User: What surface does this antibody Fv cover on its target, a DUF5776 domain-containing protein from an unclassified Bacillus?

Target: MPGSWINPQNNTSAKTPSTFLIRVKATELWYYNNSDWNAREGTAKKGDVFTVVDTLTVNGSKMYELKSGAYITANPKYVEIV

Starting Fv: VH: QVQLQQPGAELVQPGTSVRLSCKASGYTSTRPYLHWVKQRPGQGLEWIGEISLSNEKPNYNEKFKTKATLTVDKSSSTAYMQLSSLTSEDSAVYYCTRLSLKHPGFKYWGQGTLVTVSA VL: DIQMTQSPASLSASVGETVTITCRASGNVVILLAWYQQKQGKSPQLLVYNTNSLADGVPSRFSGSESGTQYSLKINSLQPEDFGSYYCQHVFLDPYTFGSGTKLELK

A model of the two together, with the target as the first chain:
């Protein structure tokens, strides 16, 4: 299910970690066009794989920054590291 | 709408350098990566490298590491690729491209810049 | 580096025929395989992402599939607009290498 609304406050630069892959577990999952929980762009579906380039904390919840420029929840209920 | 704007052509002399530009629009300034691809006339596609628009760090295909230098100007959302020590092997169309937000496929492509290296 | 070995290099076919183009990856690309169509003088256009998912607006006569490290693009009932060049690409780990291309020509 889409995550709760979390108001963006300060989206500063994060460390550049090693890249890794995630797979969507949820039947449908919001992705975002910015590091902002209100910036819904569309939905990913179960089985979709993305390359993560950074992990951010946005208004208290973790968000993955994807190489595509999209953002998605880091919640392990909805995504898994491959 | 994501758009990638490239100049159409550059005519340059051997041994010189050229700097190609790719202006991104559609609020791509926080998007992490813009990619560059080479295509010689009548030939296939080669991935040159990528650069993060957020942290400005490039990654290169080893084949192009001494030929290409990738930079960005975050204020104008413009990526640059400098090609050095030009030879006829560098005559090609150069595309900038980026992944779709929805999926890891290169959805958005510039029109390409034709670089012609002539004596 | 993961290399993509694409075959055939060229293919002649008639409108209405079904054709298959293949790419073999030298390593596991974890479904991160795309197919592109390129018309003469134009930028590449994404056809398939994630091995078998059609990009928006791509006709259902196109399909992608996988068997081990071999990936296939199938075009059922070719239409006149399908002639052109086709490339596979993995987007798993840099460098994101392309196959060498397949030129699909009218017989």
């Amino acid at each position: 299910m889409p995550g709760s609304w979390i108001n963006p406050q300060n989206n500063t630069s994060a460390k550049t970690p090693s890249t890794f892959l995630i797979r969507v577990k949820a039947t449908e999952l919001w992705y975002y066009n910015n590091s902002d929980w209100n910036a819904r762009e569309g939905t990913a579906k179960k089985g979709d794989v993305f390359t993560v380039v950074d992990t951010l904390t946005v208004n208290g919840s973790k968000m993955y920054e994807l190489k595509s420029g999209a953002y998605i929840t880091a919640n392990p209920k909805y995504v898994e590291i491959v | 709408q994501v758009q990638l704007q490239q100049p159409g052509a550059e005519l340059v002399q051997p041994g010189t350098s050229v700097r190609l530009s790719c202006k991104a629009s559609g609020y791509t300034s926080t998007r992490p990566y813009l990619h560059w691809v080479k295509q010689r006339p009548g030939q296939g596609l080669e991935w040159i490298g990528e650069i993060s628009l957020s942290n400005e760090k490039p990654n290169y295909n080893e084949k192009f590491k001494t030929k290409a230098t990738l930079t960005v100007d975050k204020s104008s959302s413009t990526a640059y690729m400098q090609l050095s020590s030009l030879t006829s092997e560098d005559s090609a169309v150069y595309y900038c491209t980026r992944l779709s937000l929805k999926h890891p496929g290169f959805k958005y492509w510039g029109q390409g810049t034709l670089v012609t290296v002539s004596a | 580096d993961i290399q993509m070995t694409q075959s055939p290099a060229s293919l002649s076919a008639s409108v209405g025929e079904t054709v298959t183009i293949t790419c073999r990856a030298s390593g596991n690309v974890v479904i991160l395989l795309a197919w592109y169509q390129q018309k003469q003088g134009k930028s590449p256009q994404l056809l398939v992402y994630n091995t078998n998912s059609l990009a928006d607006g791509v006709p259902s006569r196109f399909s992608g599939s996988e068997s081990g490290t071999q990936y296939s693009l199938k075009i059922n009932s070719l239409q006149p607009e399908d002639f052109g060049s086709y490339y596979c690409q993995h987007v798993f780990l840099d460098p994101y290498t392309f196959g060498s291309g397949t030129k699909l020509e009218l017989k």

Reply: It covers a patch of strands and a loop. The light chain lies over hydrophobic L21 and V49, while the heavy chain meets V53, Y31, E41 and the stretch from K67 to A70. Numbering runs sequentially along each chain. All structures here, and all verdicts on whether binding rises, falls or holds, are computed rather than measured.

User: True or false: heavy-chain S to R at position 52, together with light-chain S to N at position 53, changes binding very little.

Reply: False; predicted binding improves. Neither serine has a steady contact. In CDR-H2, R52 now lies against the target's V53 and forms a salt bridge with its E65, while N53 in CDR-L2 only grazes the target's K45 and D48. The charge pair is a plausible cause, but the two mutations are not separated. Both carry forward into the parent, the best design so far.

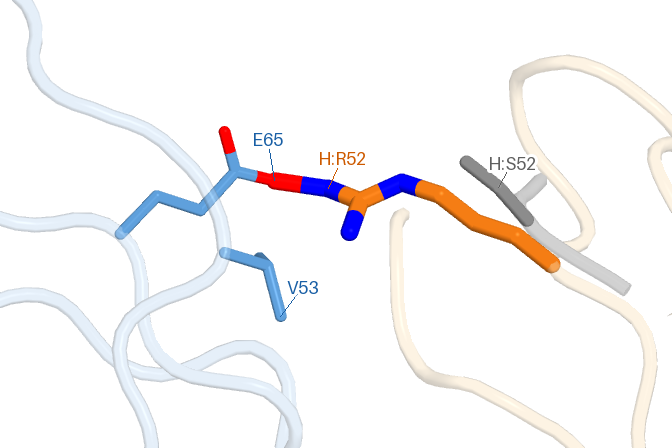
Heavy-chain S to R at position 52 near V53 and E65, with the old side chain gray, the new one orange and target residues blue. Only one of the repeated predictions is pictured each time, with dashes for its possible hydrogen bonds; the text counts only contacts that most of the models share.

User: In what direction, if any, would heavy-chain P to Q at position 104 move binding?

Reply: Upward, in the prediction. This CDR-H3 proline only brushes the target's V49, whereas glutamine rests against F50. A longer, more flexible residue probably reaches the strand more easily. Q104 joins the parent.

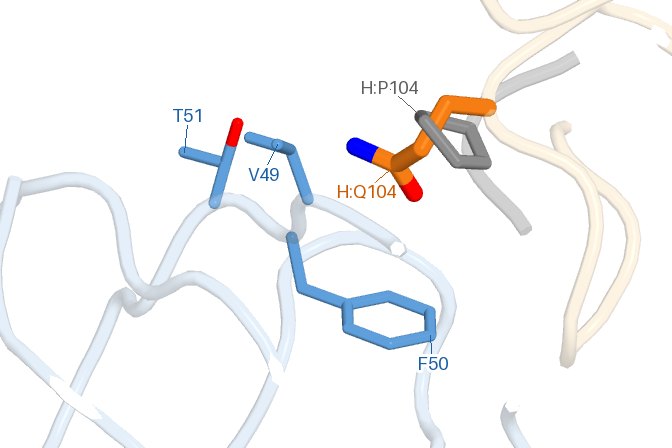
Heavy-chain P to Q at position 104, with target V49, F50 and T51.

User: Does heavy-chain Y to R at position 33 strengthen binding?

Reply: No, predicted binding gets much weaker. In CDR-H1, Y33 lies against the target's V53 and K67. Arginine keeps only V53, and heavy-chain E50 loses its salt bridge to K67, although heavy-chain T30 gains a hydrogen bond to the target's N34. A positive charge so near the lysine probably disturbs that pairing.

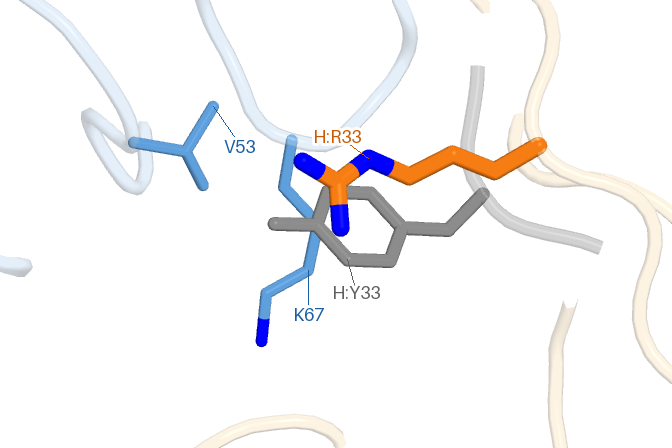
Heavy-chain Y to R at position 33, with target V53 and K67.

User: If the mutant with light-chain V to Y at position 30 were made, would it lose grip?

Reply: No, its modelled grip stays about the same. This CDR-L1 valine sits against the target's L21, and tyrosine keeps that contact while reaching V82. The added surface brings no evident benefit, so the parent keeps valine.

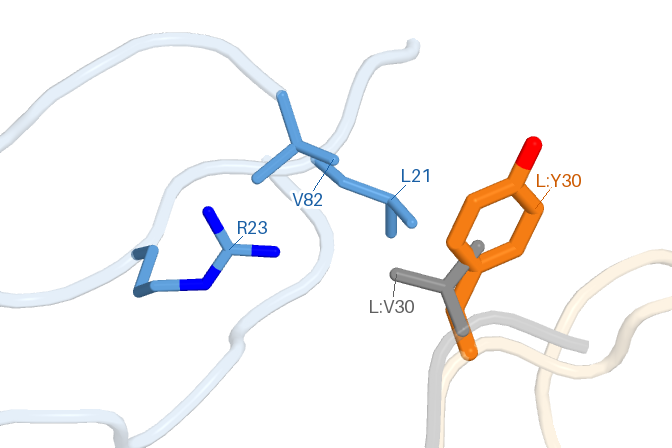
Light-chain V to Y at position 30, with target L21, R23 and V82.

User: Will heavy-chain Y to F at position 33 let the Fv engage more strongly?

Reply: No, it is expected to engage about as strongly. Phenylalanine meets the target's V53 and K67 just as tyrosine does, suggesting that the ring does most of the work in this parent. Tyrosine stays.

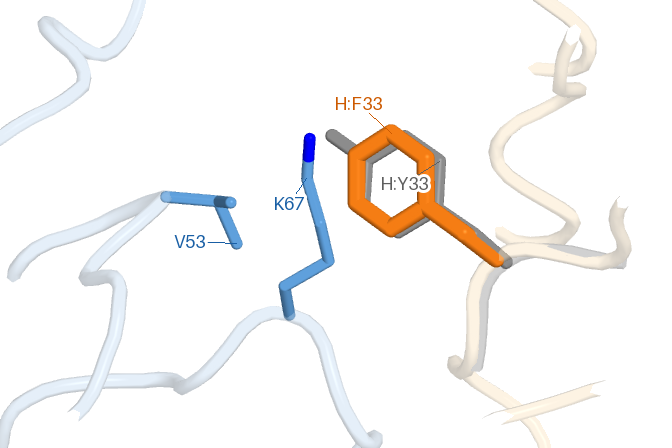
Heavy-chain Y to F at position 33, with target V53 and K67.

User: Compare heavy-chain E to F at position 50 with the parent: which binds more tightly?

Reply: The parent does, by a wide predicted margin. E50 in CDR-H2 forms the salt bridge to the target's K67, and with phenylalanine the Fv cannot be placed reliably on the target. The likely problem is that a bulky, neutral ring leaves the lysine without its countercharge.

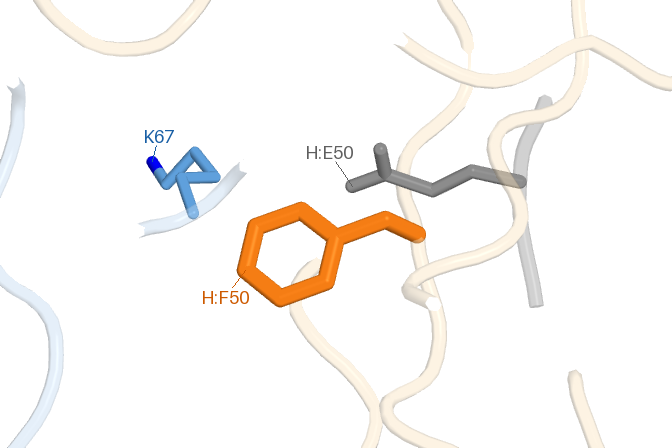
Heavy-chain E to F at position 50, with target K67.

User: True or false: heavy-chain R to P at position 98 changes binding very little.

Reply: False; computed binding deteriorates sharply. R98 in CDR-H3 has only a light contact with the target's S68, and proline has no steady one. Nearby, heavy-chain L101 trades its backbone hydrogen bond to S68 for simple packing. Proline restricts the backbone, so it may distort the loop that presents L101.

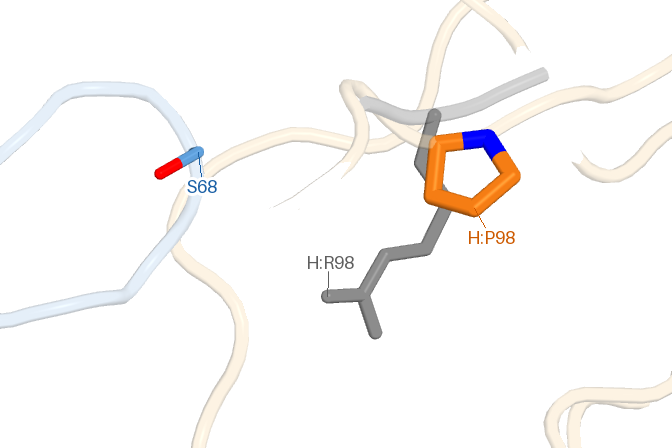
Heavy-chain R to P at position 98, with target S68.

User: Which way would binding move with heavy-chain E to N at position 50 plus light-chain L to K at position 32?

Reply: Steeply downward, by prediction. In the parent, E50 pairs with the target's K67, and L32 in CDR-L1 covers its L21 and V49. The mutant has no dependable modelled placement. Removing a countercharge and putting a charge on a hydrophobic patch could each hurt, so the blame cannot be divided.

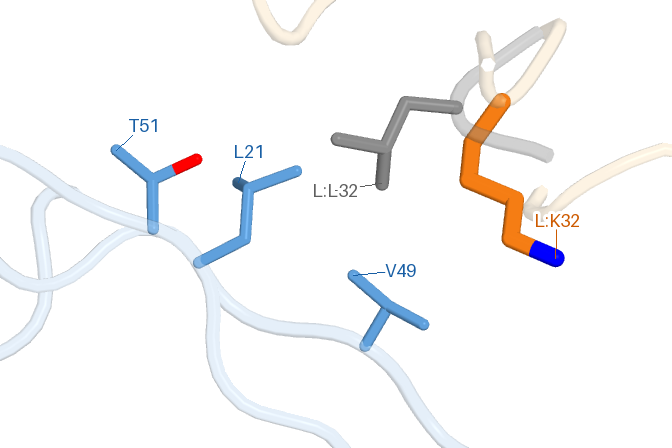
Light-chain L to K at position 32, overlaid on the parent's pose, with target L21, V49 and T51.

User: Does heavy-chain Y to K at position 33, with light-chain Y to F at position 96, strengthen binding?

Reply: No, modelled binding gets far weaker, and the Fv shifts. K33 gives up tyrosine's packing on the target's V53 and K67 for a hydrogen bond to the K67 backbone. F96 in CDR-L3 touches K67 but lacks the hydroxyl that bonded to it.

Heavy-chain L99 loses the target's K67, and L101 swaps G69 for packing on S68. Heavy-chain R31 gains a salt bridge to E41 and light-chain F92 reaches T51, without making up the loss. The arginine mutant makes a positive charge at 33 suspect, but neither mutation here is isolated.

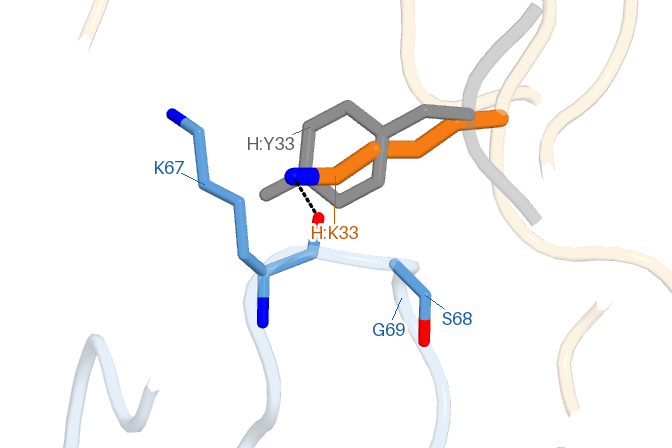
Heavy-chain Y to K at position 33, with the parent overlaid on the new pose, beside target K67, S68 and G69.

User: Would a mutant with heavy-chain R to T at position 31 and R to L at position 52 lose grip?

Reply: Yes, its grip is predicted to loosen. R31 in CDR-H1 skims the target's E65, G69 and Y71, and R52 bridges to E65. Neither replacement holds a steady contact, though heavy-chain T30 gains a hydrogen bond to Y71. Taking both positive charges away from E65 is a likely cause, with each mutation's share unknown.

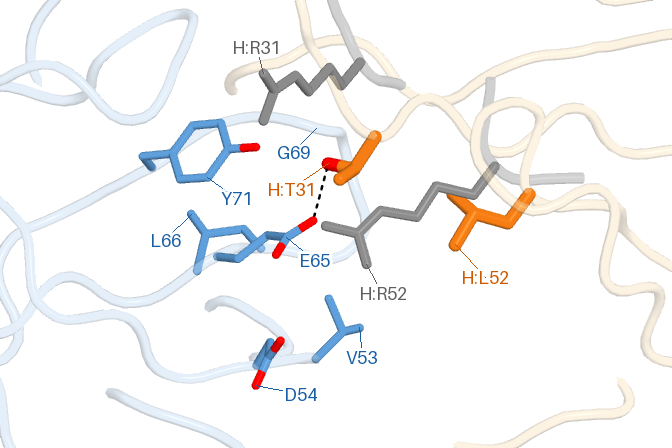
Heavy-chain R to T at position 31 and R to L at position 52, with target V53, D54, E65, L66, G69 and Y71.

User: Will heavy-chain Q to I at position 104 let the Fv engage more strongly?

Reply: No, less strongly, according to the prediction. Both residues lie against the target's F50, so the contacts don't explain the drop. Isoleucine's branched shape or lack of a polar tip may suit this spot less well.

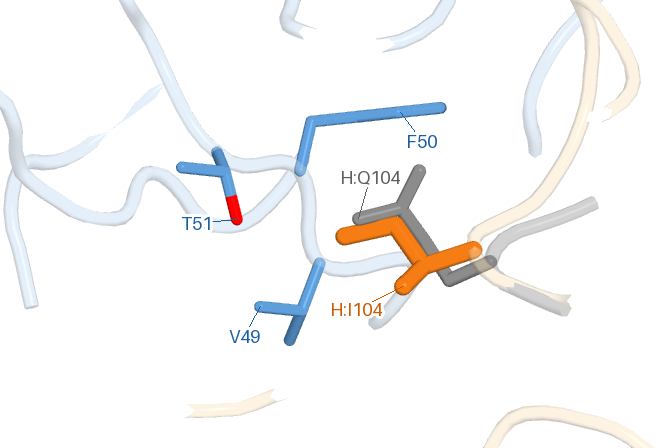
Heavy-chain Q to I at position 104, with target V49, F50 and T51.

User: Which binds more tightly, the parent or the mutant with light-chain Y to W at position 96?

Reply: Neither; they look equivalent in the predictions. Tyrosine hydrogen-bonds to the target's K67, whereas tryptophan packs against it. The broader ring may compensate for the lost bond. The parent keeps Y96.

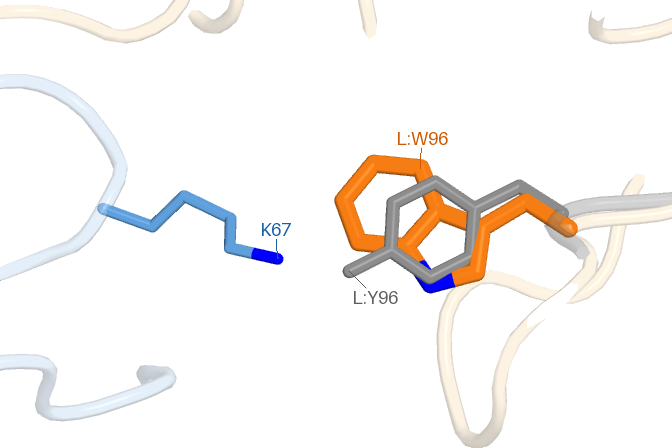
Light-chain Y to W at position 96, with the parent overlaid on the new pose, beside target K67.

User: True or false: heavy-chain R to Q at position 31 changes binding very little.

Reply: True, as computed. Arginine's faint contacts with the target's E65, G69 and Y71 disappear, while heavy-chain P32 settles against K67 and S68. R31 seems to contribute little, or the new packing offsets its loss. The parent is unchanged.

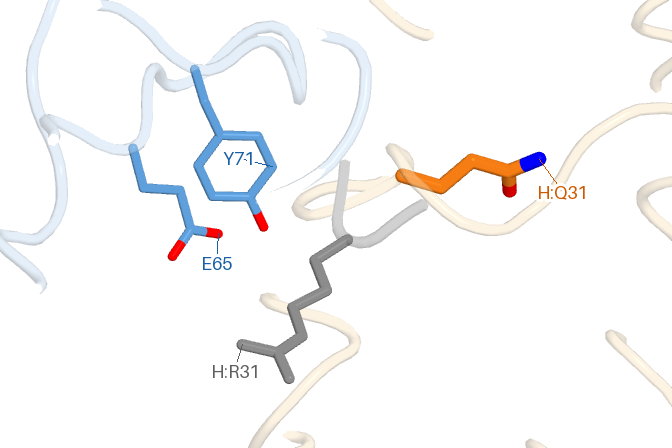
Heavy-chain R to Q at position 31, with target E65 and Y71.

User: In what direction, if any, would heavy-chain R to K at position 31 move binding?

Reply: Upward, the predictions say. Lysine lies against the target's E65, which arginine only skims. Farther off, heavy-chain Q104 gains packing on T51 and a hydrogen bond to its backbone. Light-chain V30 gains V49, while both V30 and L32 leave L21. The slimmer positive side chain may fit better beside the glutamate and let the Fv settle differently. K31 enters the parent.

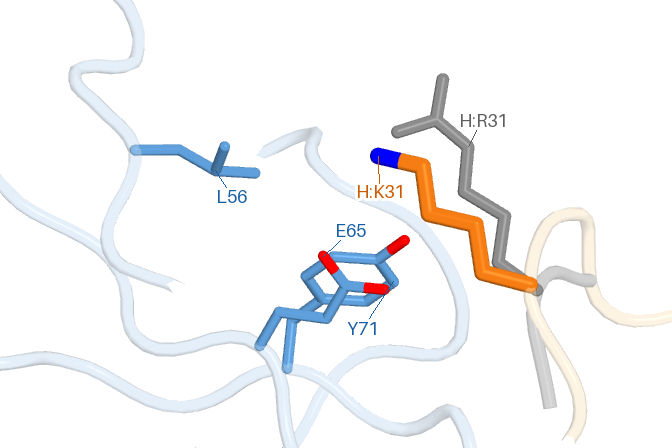
Heavy-chain R to K at position 31, with target L56, E65 and Y71.

User: In this parent, does light-chain V to Y at position 30 strengthen binding?

Reply: No, predicted binding gets weaker. Tyrosine again reaches the target's L21 and V82, but this time it gives up valine's contact with V49. That may be why a previously neutral mutation now has a cost.

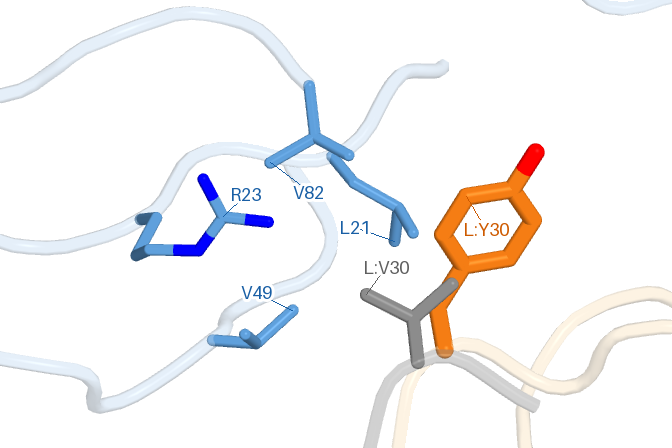
Light-chain V to Y at position 30, with target L21, R23, V49 and V82.

User: If the mutant with heavy-chain L to Y at position 101 were made, would it lose grip?

Reply: Yes, its modelled grip loosens greatly. Tyrosine keeps this CDR-H3 leucine's packing on the target's E41, G69 and A70 and its backbone bond to S68, and adds Y31 and N33. Heavy-chain R98 also bonds to the S68 backbone. However, heavy-chain Q104 loses T51 and light-chain V30 loses V49, as V30 and L32 return to L21. The larger ring may push the Fv out of its better seating.

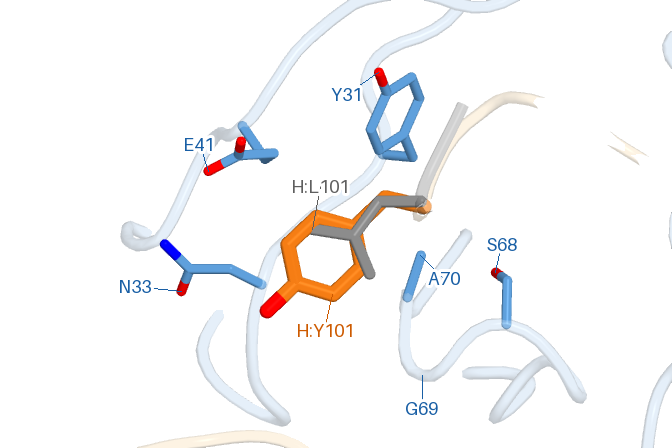
Heavy-chain L to Y at position 101, with target Y31, N33, E41, S68, G69 and A70.

User: Will heavy-chain Y to F at position 33 let this parent engage more strongly?

Reply: No, it is now expected to engage less strongly. The ring still meets the target's V53 and K67, but heavy-chain Q104 again loses T51, light-chain V30 loses V49, and V30 and L32 return to L21. The hydroxyl may help hold the arrangement that comes with K31, though no direct bond shows how.

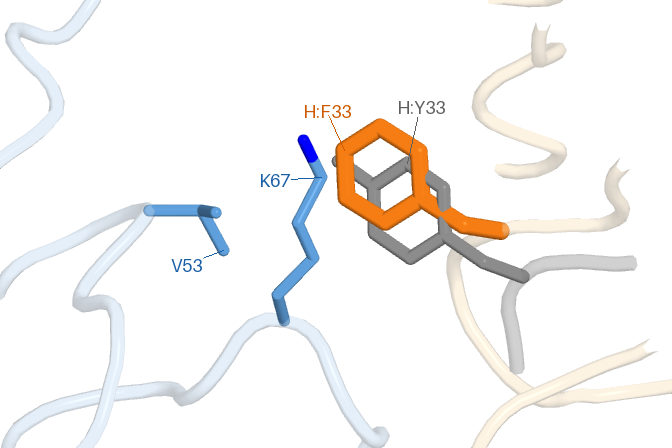
Heavy-chain Y to F at position 33, with target V53 and K67.

User: Which design comes out best overall?

Reply: The one with heavy-chain K31, R52 and Q104 and light-chain N53. It is predicted to bind far better than the starting Fv, with moderate confidence in the modelled interface.

Final Fv: VH: QVQLQQPGAELVQPGTSVRLSCKASGYTSTKPYLHWVKQRPGQGLEWIGEIRLSNEKPNYNEKFKTKATLTVDKSSSTAYMQLSSLTSEDSAVYYCTRLSLKHQGFKYWGQGTLVTVSA VL: DIQMTQSPASLSASVGETVTITCRASGNVVILLAWYQQKQGKSPQLLVYNTNNLADGVPSRFSGSESGTQYSLKINSLQPEDFGSYYCQHVFLDPYTFGSGTKLELK

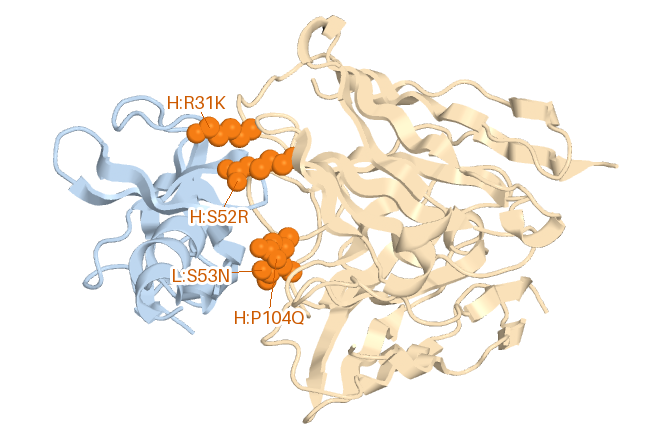
The final complex, with the target pale blue, the Fv pale orange and side chains that differ from the start as orange spheres.

User: What does this target want from a binder?

Reply: The predictions favor surrounding the target's K67 with an acid at heavy-chain 50, tyrosine at heavy-chain 33, and tyrosine or tryptophan at light-chain 96. Beside the target's E65, they favor heavy-chain R52 and K31. In CDR-H3, leucine at 101 suits the surface from S68 to A70, and glutamine at 104 both packs on F50 and hydrogen-bonds to T51. Light-chain V30, I31 and L32 cover the target's V49 with aliphatic side chains, while F92 covers L21.

In the heavy chain, the predictions argue against losing the acid at 50, a positive charge at 33, proline at 98, tyrosine at 101 and isoleucine at 104. Once K31 is present, they also disfavor heavy-chain F33 and light-chain Y30, so a mutation that is harmless in one parent needs checking again in the next.